Variants of a nanobody against guanylate kinase

The target was guanylate kinase: MIKMKLKKTIFFIISGPSGAGEDSVIEGLKDKIKYERVITTVTRGKRIGEREGFPYYFVSRKKFESMIKKDAFIEWADVYGDYRGATKKEIERLNKKNALALWKVDFQGVETIKKKIPGVLSVLILPPSLKVLEERLIKRKTDTPETIKKRLPFTKKWLKQRKSYDYTVINEENKLEETIDRVLRILLENLQKC

The starting nanobody, numbered sequentially like the target, was: QVQLVESGGGLVQPGGSLRLSCAASGFTLRNYYMTWVRQAPGKGPEWIAVILRKTSFNRTDSTKGRFTISRDNAKNTLYLQMTSLKPEDTALYYCAKFELSSPGGLDFYRGPGTQVTVSS

Co-folded model of the target and the binder:
Amino acid sequence: MIKMKLKKTIFFIISGPSGAGEDSVIEGLKDKIKYERVITTVTRGKRIGEREGFPYYFVSRKKFESMIKKDAFIEWADVYGDYRGATKKEIERLNKKNALALWKVDFQGVETIKKKIPGVLSVLILPPSLKVLEERLIKRKTDTPETIKKRLPFTKKWLKQRKSYDYTVINEENKLEETIDRVLRILLENLQKC
Amino acid sequence: QVQLVESGGGLVQPGGSLRLSCAASGFTLRNYYMTWVRQAPGKGPEWIAVILRKTSFNRTDSTKGRFTISRDNAKNTLYLQMTSLKPEDTALYYCAKFELSSPGGLDFYRGPGTQVTVSS
Repeated sequence: MIKMKLKKTIFFIISGPSGAGEDSVIEGLKDKIKYERVITTVTRGKRIGEREGFPYYFVSRKKFESMIKKDAFIEWADVYGDYRGATKKEIERLNKKNALALWKVDFQGVETIKKKIPGVLSVLILPPSLKVLEERLIKRKTDTPETIKKRLPFTKKWLKQRKSYDYTVINEENKLEETIDRVLRILLENLQKC
Repeated sequence: QVQLVESGGGLVQPGGSLRLSCAASGFTLRNYYMTWVRQAPGKGPEWIAVILRKTSFNRTDSTKGRFTISRDNAKNTLYLQMTSLKPEDTALYYCAKFELSSPGGLDFYRGPGTQVTVSS
């Protein structure tokens, strides 16, 4: 057995608009490479299968705003009407692990994180088109078509943010496995630099 | 029982070529991500090439364009084609399978290795 241990925690941002498939990519990586997740604090309600600390910490809006005033976050943003952020304590927890840490973060936070954590890598996961994204969101049946349409301006902001990311990967229809392999390649190519 | 057996090493002149082979048994090679790792005298292991399900790539800049990882699924065999060999390529070369057992590191199950010596 050869063991190649990391000497420090490496943070790797995976980002994308809702419906782009970033969660499916992160999930698919579990069978390919061992990683920790940055546990984000959010104000939205829990979904089926979610619990405190998996995959998020869930707090009220009022609690989140108090945490902002106390400077508890390394980054935070308003995403689709809900607050999200990573606490300084969470980053400290992960820095002690000398691990690959995957960080699901909205485009609003990427530049802030890159300034505060030098060497962090960022990957934007995009759908093939806005129409494909809308079709995926409707298929989920988690939102009405009207709600999805009201979110389009925010989704278009995602597409304008390509230059803020080190890599962009298109998640083509029926090619999730190839998308996972492309992200895995980016991870593996960049682990050597540490 | 999982086994990896490397072969095809030897003494070669600078600028020469070698093809390393790795016979896998006890598992189906195409179901796993595979790699080549080398270890030169007095150095730590160097992760040089990776093959995924549909793609492959070199991990290190010093071997890009010179080394190619490939596999033959029918023979359950992994290959490393090496060209334009340099004295600094002298090392023990291991074929390895990824192991998913360590969150703070990368674990590789490897064979005994095959020696490549590049010398005048």

All structures and outcomes described here were computed from models of the interface rather than measured.

The first variant was R53G, in CDR2, where the arginine formed salt bridges with target E177 and D181 and lay near the like charge of K32. It was predicted to bind far worse than the start, and no reliable pose emerged. Losing the salt bridges and loosening the loop probably outweighed any relief from repulsion.

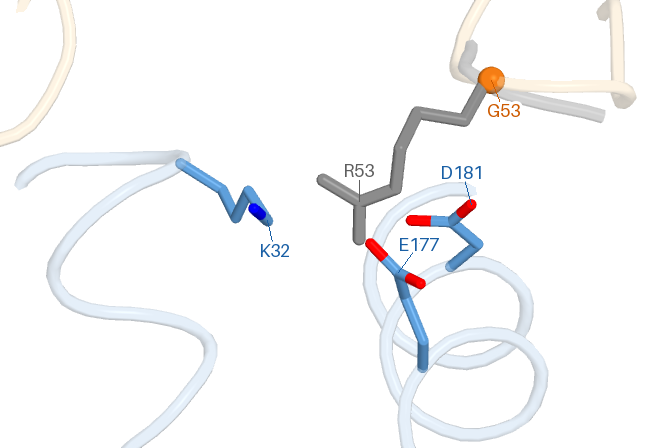
R53G laid onto the earlier pose, with the old residue gray, the new one orange and target K32, E177 and D181 blue. In every panel, a dashed line is a polar contact in that particular model; only those that persist from model to model count as bonds in the text.

K54N replaced the neighboring lysine, which formed a salt bridge with target E178. This variant was predicted to bind better and became the running best. The asparagine only grazed E178 and D181, but binder T55 and S56 gained hydrogen bonds to target R185, and binder D107 gained a salt bridge with target K3. The benefit may therefore have come from how the loops settled.

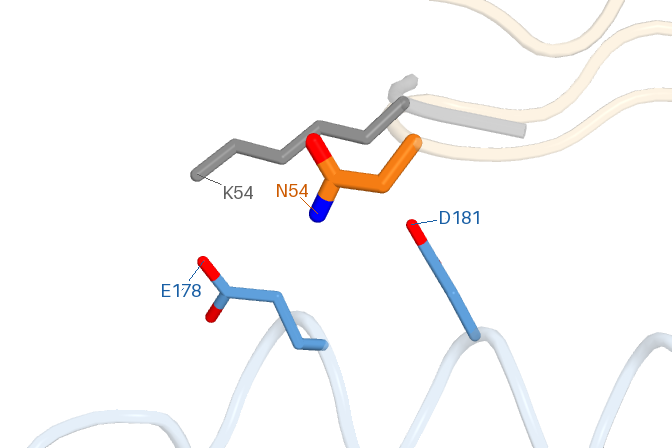
K54N beside target E178 and D181.

F108L, made on the K54N design, changed a CDR3 phenylalanine that rested against target I2 and M4 and shared a backbone hydrogen bond with I2. Predicted binding was worse. Leucine kept that bond and the M4 contact but no longer packed against I2, and the backbone bond from binder G104 to target L6 was among the losses elsewhere. The smaller side chain probably covered this hydrophobic strand less fully.

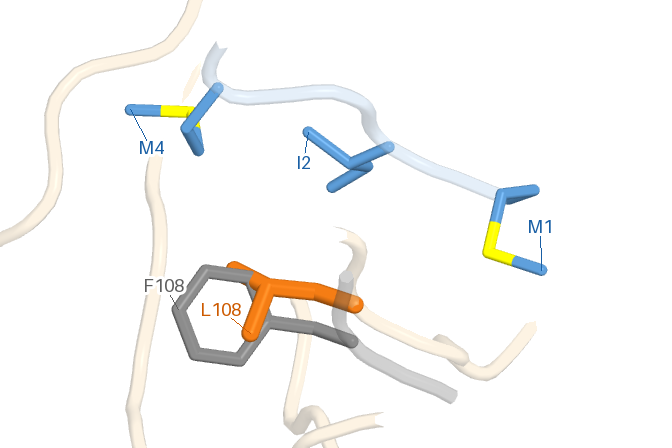
F108L with target M1, I2 and M4.

T55S+E99D shortened two side chains, a threonine hydrogen-bonded to target R185 and a glutamate lying against target M1. The pair was predicted to bind far worse than the running best. It could not be placed with confidence, so the contacts did not explain why such conservative edits cost so much, or which mattered more.

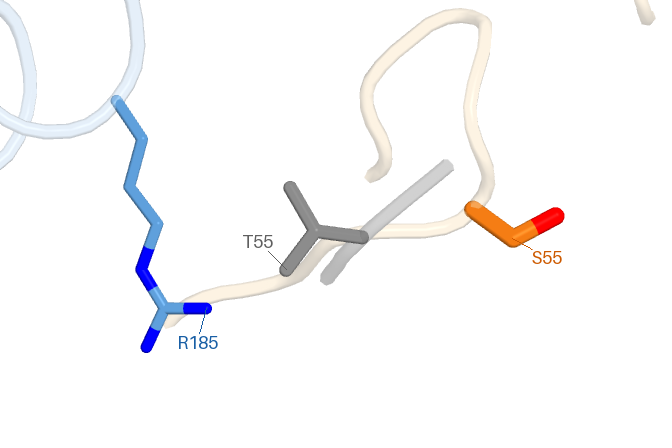
T55S laid onto the earlier pose, near target R185.

L100N put a polar amide in place of a CDR3 leucine that touched target D31, K32 and I33. The variant was expected to bind worse. Asparagine instead lay against target K34 and hydrogen-bonded to the backbone of K30 and K34, which apparently did not repay the lost nonpolar contact.

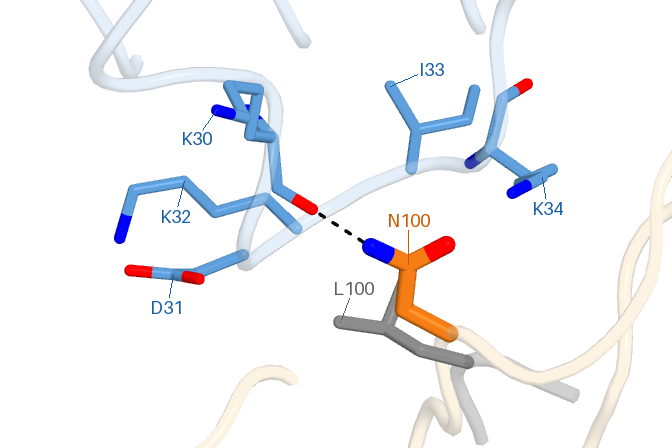
L100N alongside target K30 through K34.

L100Y exchanged the same leucine, with its contacts to target D31 through I33, for a large aromatic residue. Binding was predicted to be far worse, with no dependable pose. The ring may have been too bulky, and together the two substitutions suggested a preference for a medium-sized hydrophobic side chain.

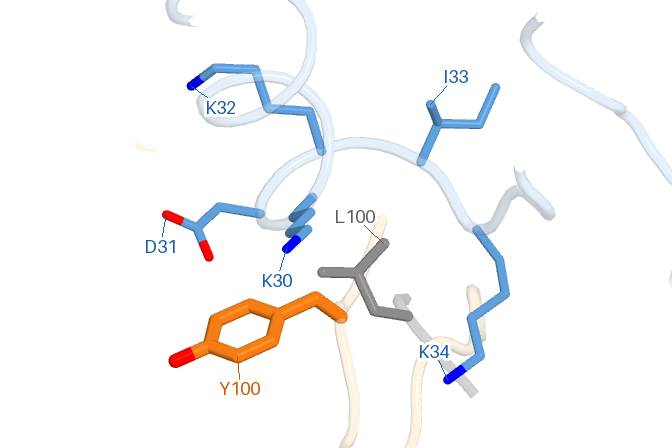
L100Y laid onto the earlier pose, alongside target K30 through K34.

Y109V altered a CDR3 tyrosine that only brushed target M1. It was predicted to bind worse. Valine made no lasting contact with the target, and the salt bridge between binder D107 and target K3 disappeared, so the tyrosine may have helped indirectly by supporting the loop.

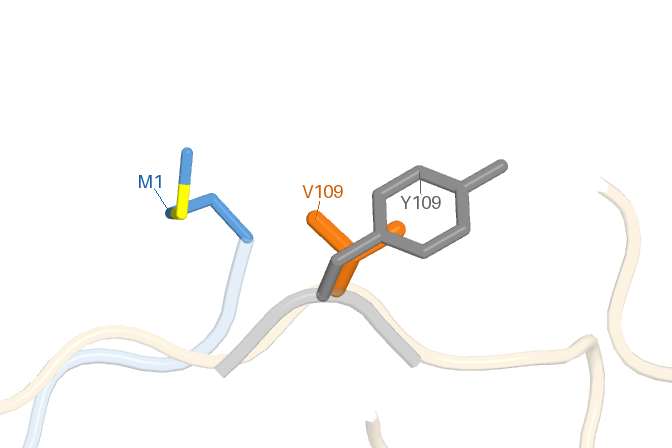
Y109V near target M1.

L106K introduced a charge where a CDR3 leucine packed against target I33 and L191 and paired its backbone with M4. The prediction was for far worse binding, and the pose was uncertain. Burying a charged amine among nonpolar side chains was the likely penalty.

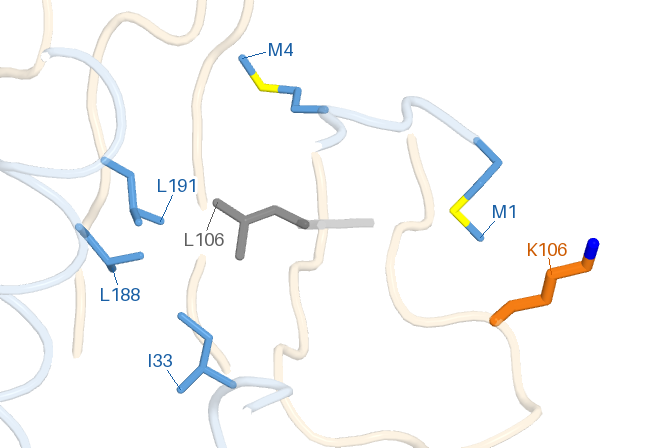
L106K laid onto the earlier pose, among target M4, I33, L188 and L191.

F108E substituted glutamate for the ring that covered target I2 and M4. This variant was predicted to bind far worse than the running best. No convincing complex formed in the model, plausibly because a carboxylate would have to shed water against two side chains offering it no polar partner.

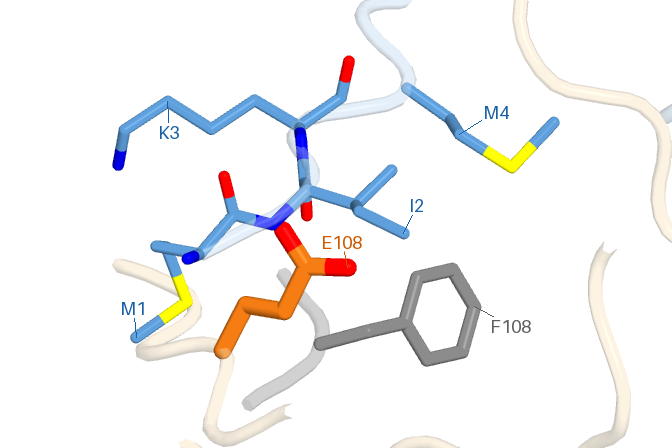
F108E laid onto the earlier pose, beside target M1 through M4.

N54Y+S101W enlarged an asparagine in light contact with target E178 and D181 and a serine with no persistent target contact. Predicted binding was essentially unchanged, and K54N remained the running best. The tyrosine lay across target E177, E178 and D181 and made a backbone hydrogen bond to D181, while the tryptophan found no steady partner. Binder Y33 lost its hydrogen bonds to target K32 and D181, which may have offset the gains.

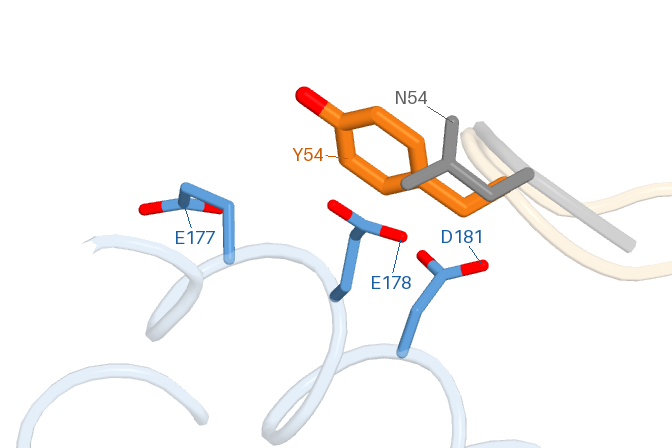
N54Y with target E177, E178 and D181.

L106E+F108S replaced both the leucine against target I33 and L191 and the phenylalanine against target I2 and M4. Far worse binding was predicted, without a trustworthy pose. Although the two effects could not be separated, the result agreed with the single edits in suggesting that this stretch of CDR3 needed hydrophobic side chains.

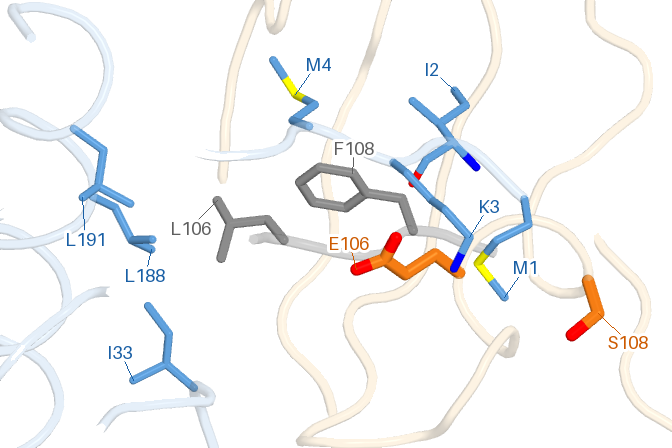
L106E+F108S laid onto the earlier pose, with target I2, M4, I33 and L191.

G105W added an indole ring at a CDR3 glycine that skimmed target M4, K5 and L6. The variant was predicted to bind better, making K54N+G105W the running best. Tryptophan packed along target K3, M4 and K5, and binder D107 gained packing against M1 and K3, although framework V37 lost contact with target I2. The broad ring probably covered strand surface that glycine had left open, since even lysines offer long nonpolar stems.

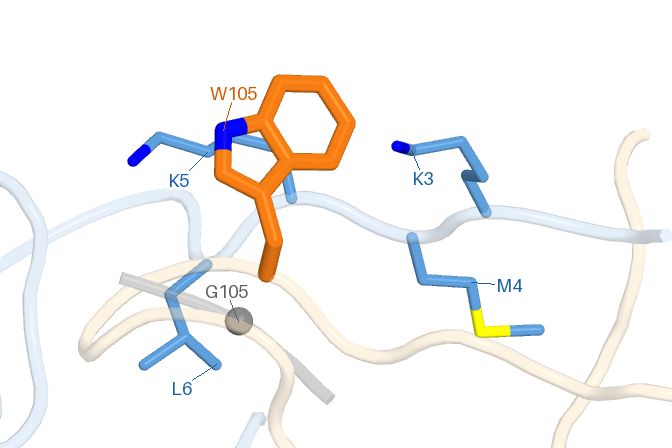
G105W beside target K3 through L6.

Y33E+P103I changed two loops. The CDR1 tyrosine had hydrogen-bonded to target K32 and D181 and packed against K32 and L184, while the CDR3 proline had touched target K34, Y35 and E36 and paired its backbone with the target's L100. The variant was expected to bind far worse and gave no reliable pose. A new negative charge near D181, the loss of proline's rigidity, or both could have been responsible.

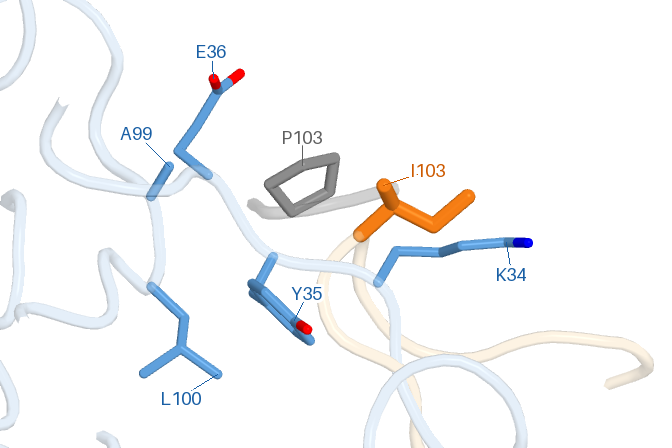
P103I laid onto the earlier pose, near target K34, Y35, E36 and L100.

L52I+S56Q edited a CDR2 leucine resting on target L184 and R185 and a serine whose backbone bonded to R185. Its predicted binding was far worse than that of the running best. Isoleucine touched D181 and R185 but not L184, glutamine held no stable contact, and binder R59 lost a hydrogen bond to the backbone of target L191. Either edit might have shifted CDR2 on the helix.

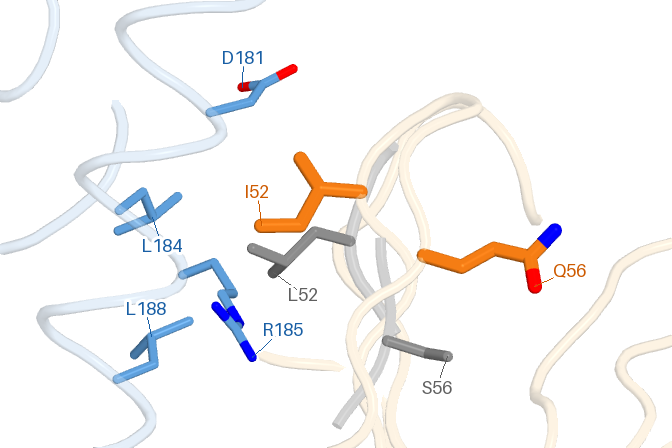
L52I+S56Q with target D181, L184, R185 and L188.

Y33I+N54Y replaced the tyrosine that contacted target K32, D181 and L184, along with the asparagine at the edge of target E178 and D181. This pair was predicted to bind far better and was carried forward with G105W as the running best. Binder I33 packed against target L184 and L188, while Y54 spread over E177, E178 and D181 and bonded to D181 through its backbone. N54Y had brought no net gain when paired with S101W, so removing Y33 may have relieved competition between two tyrosines around D181. Neither edit was tested alone, however.

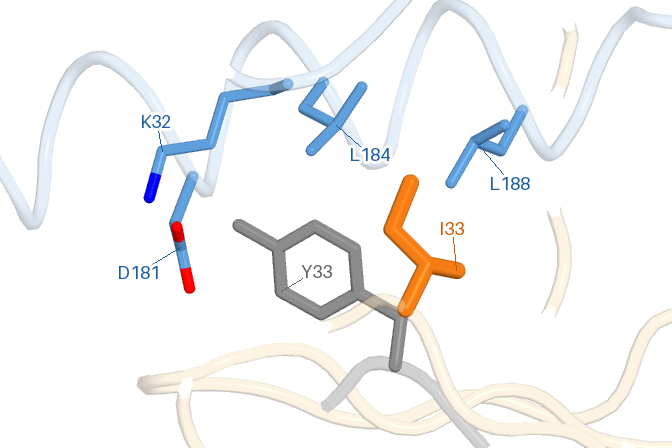
Y33I among target K32, D181, L184 and L188.

T55E placed an acid where threonine both touched and hydrogen-bonded to target R185. The variant was predicted to bind about equally well, and the edit was not kept. Glutamate formed salt bridges with target R182 and R185 but also lay against D181. That like charge, or the cost of shedding water, may have cancelled the benefit.

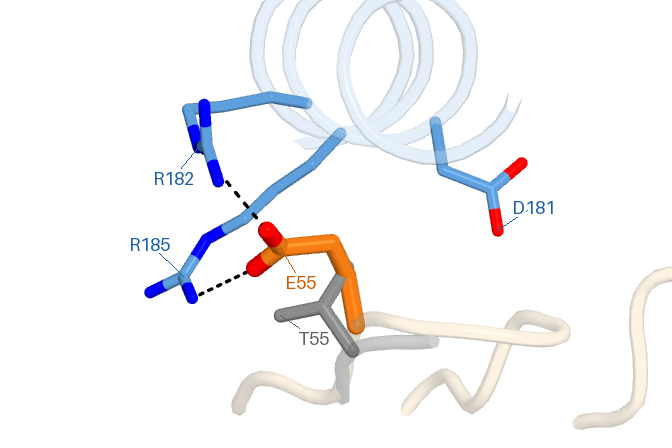
T55E beside target D181, R182 and R185.

F108I put a branched aliphatic side chain in place of the ring on target I2 and M4. Modelled binding was worse. Isoleucine retained both contacts and the backbone bond, but framework Y94 lost its packing against I2, and binder G104 lost its bond to target L6. As with leucine, hydrophobicity alone seemed insufficient, and the ring's size or shape may have held the surrounding contacts in place.

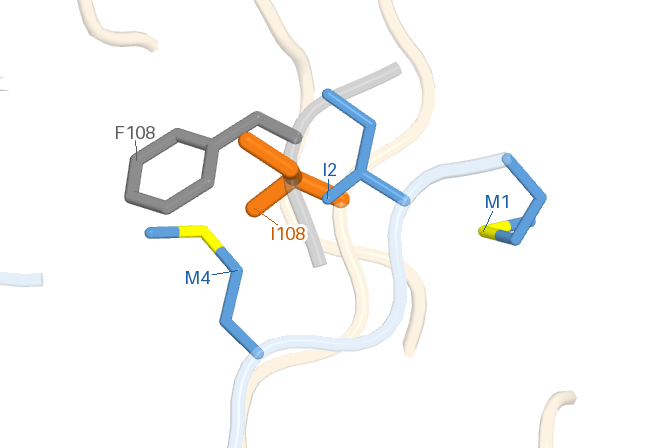
F108I with target M1, I2 and M4.

L52H introduced a polar ring where leucine met target D181, L184 and R185. It was predicted to bind worse than the running best. Histidine hydrogen-bonded to D181 and reached target K32 but gave up R185. Both variants at this position lost contact with either L184 or R185, which suggested that spanning the two was useful.

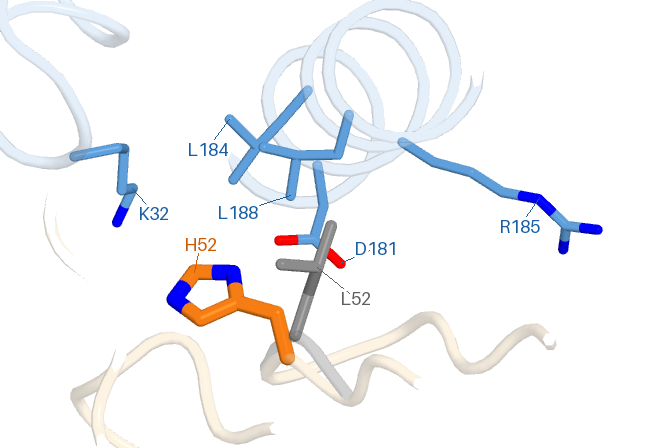
L52H among target K32, D181, L184 and R185.

The best design overall carried Y33I+K54Y+G105W relative to the start and was predicted to bind far better, with a confidently modelled interface. Its sequence was: QVQLVESGGGLVQPGGSLRLSCAASGFTLRNYIMTWVRQAPGKGPEWIAVILRYTSFNRTDSTKGRFTISRDNAKNTLYLQMTSLKPEDTALYYCAKFELSSPGWLDFYRGPGTQVTVSS

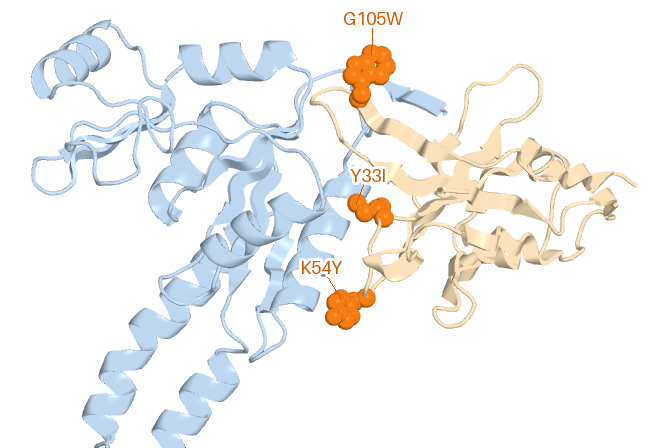
The whole final complex, with the target pale blue, the binder pale orange and the side chains that differ from the start as orange spheres.

Taken together, the predictions favored a binder that held two parts of the target. Along the target's N-terminal strand, CDR3 made backbone hydrogen bonds from G104, L106 and F108, and did best with a broad aromatic residue at 105, leucine at 106 and phenylalanine at 108. Along the target helix from E177 to E189, the favored binder combined a compact hydrophobic residue at 33 with tyrosine at 54, and retained leucine at 52 and arginine at 53. Binder T55 and S56 supplied hydrogen bonds to target R185, while the unedited F57 and F98 covered target L188. Near target I33, binder position 100 was best served by leucine.

The predictions argued against charges at binder positions 106 and 108, smaller aliphatic residues at 108, polar or bulky replacements at 100, glycine at 53 and valine at 109. New hydrogen bonds or salt bridges did not in themselves improve predicted binding, particularly when they displaced well-fitted nonpolar contacts.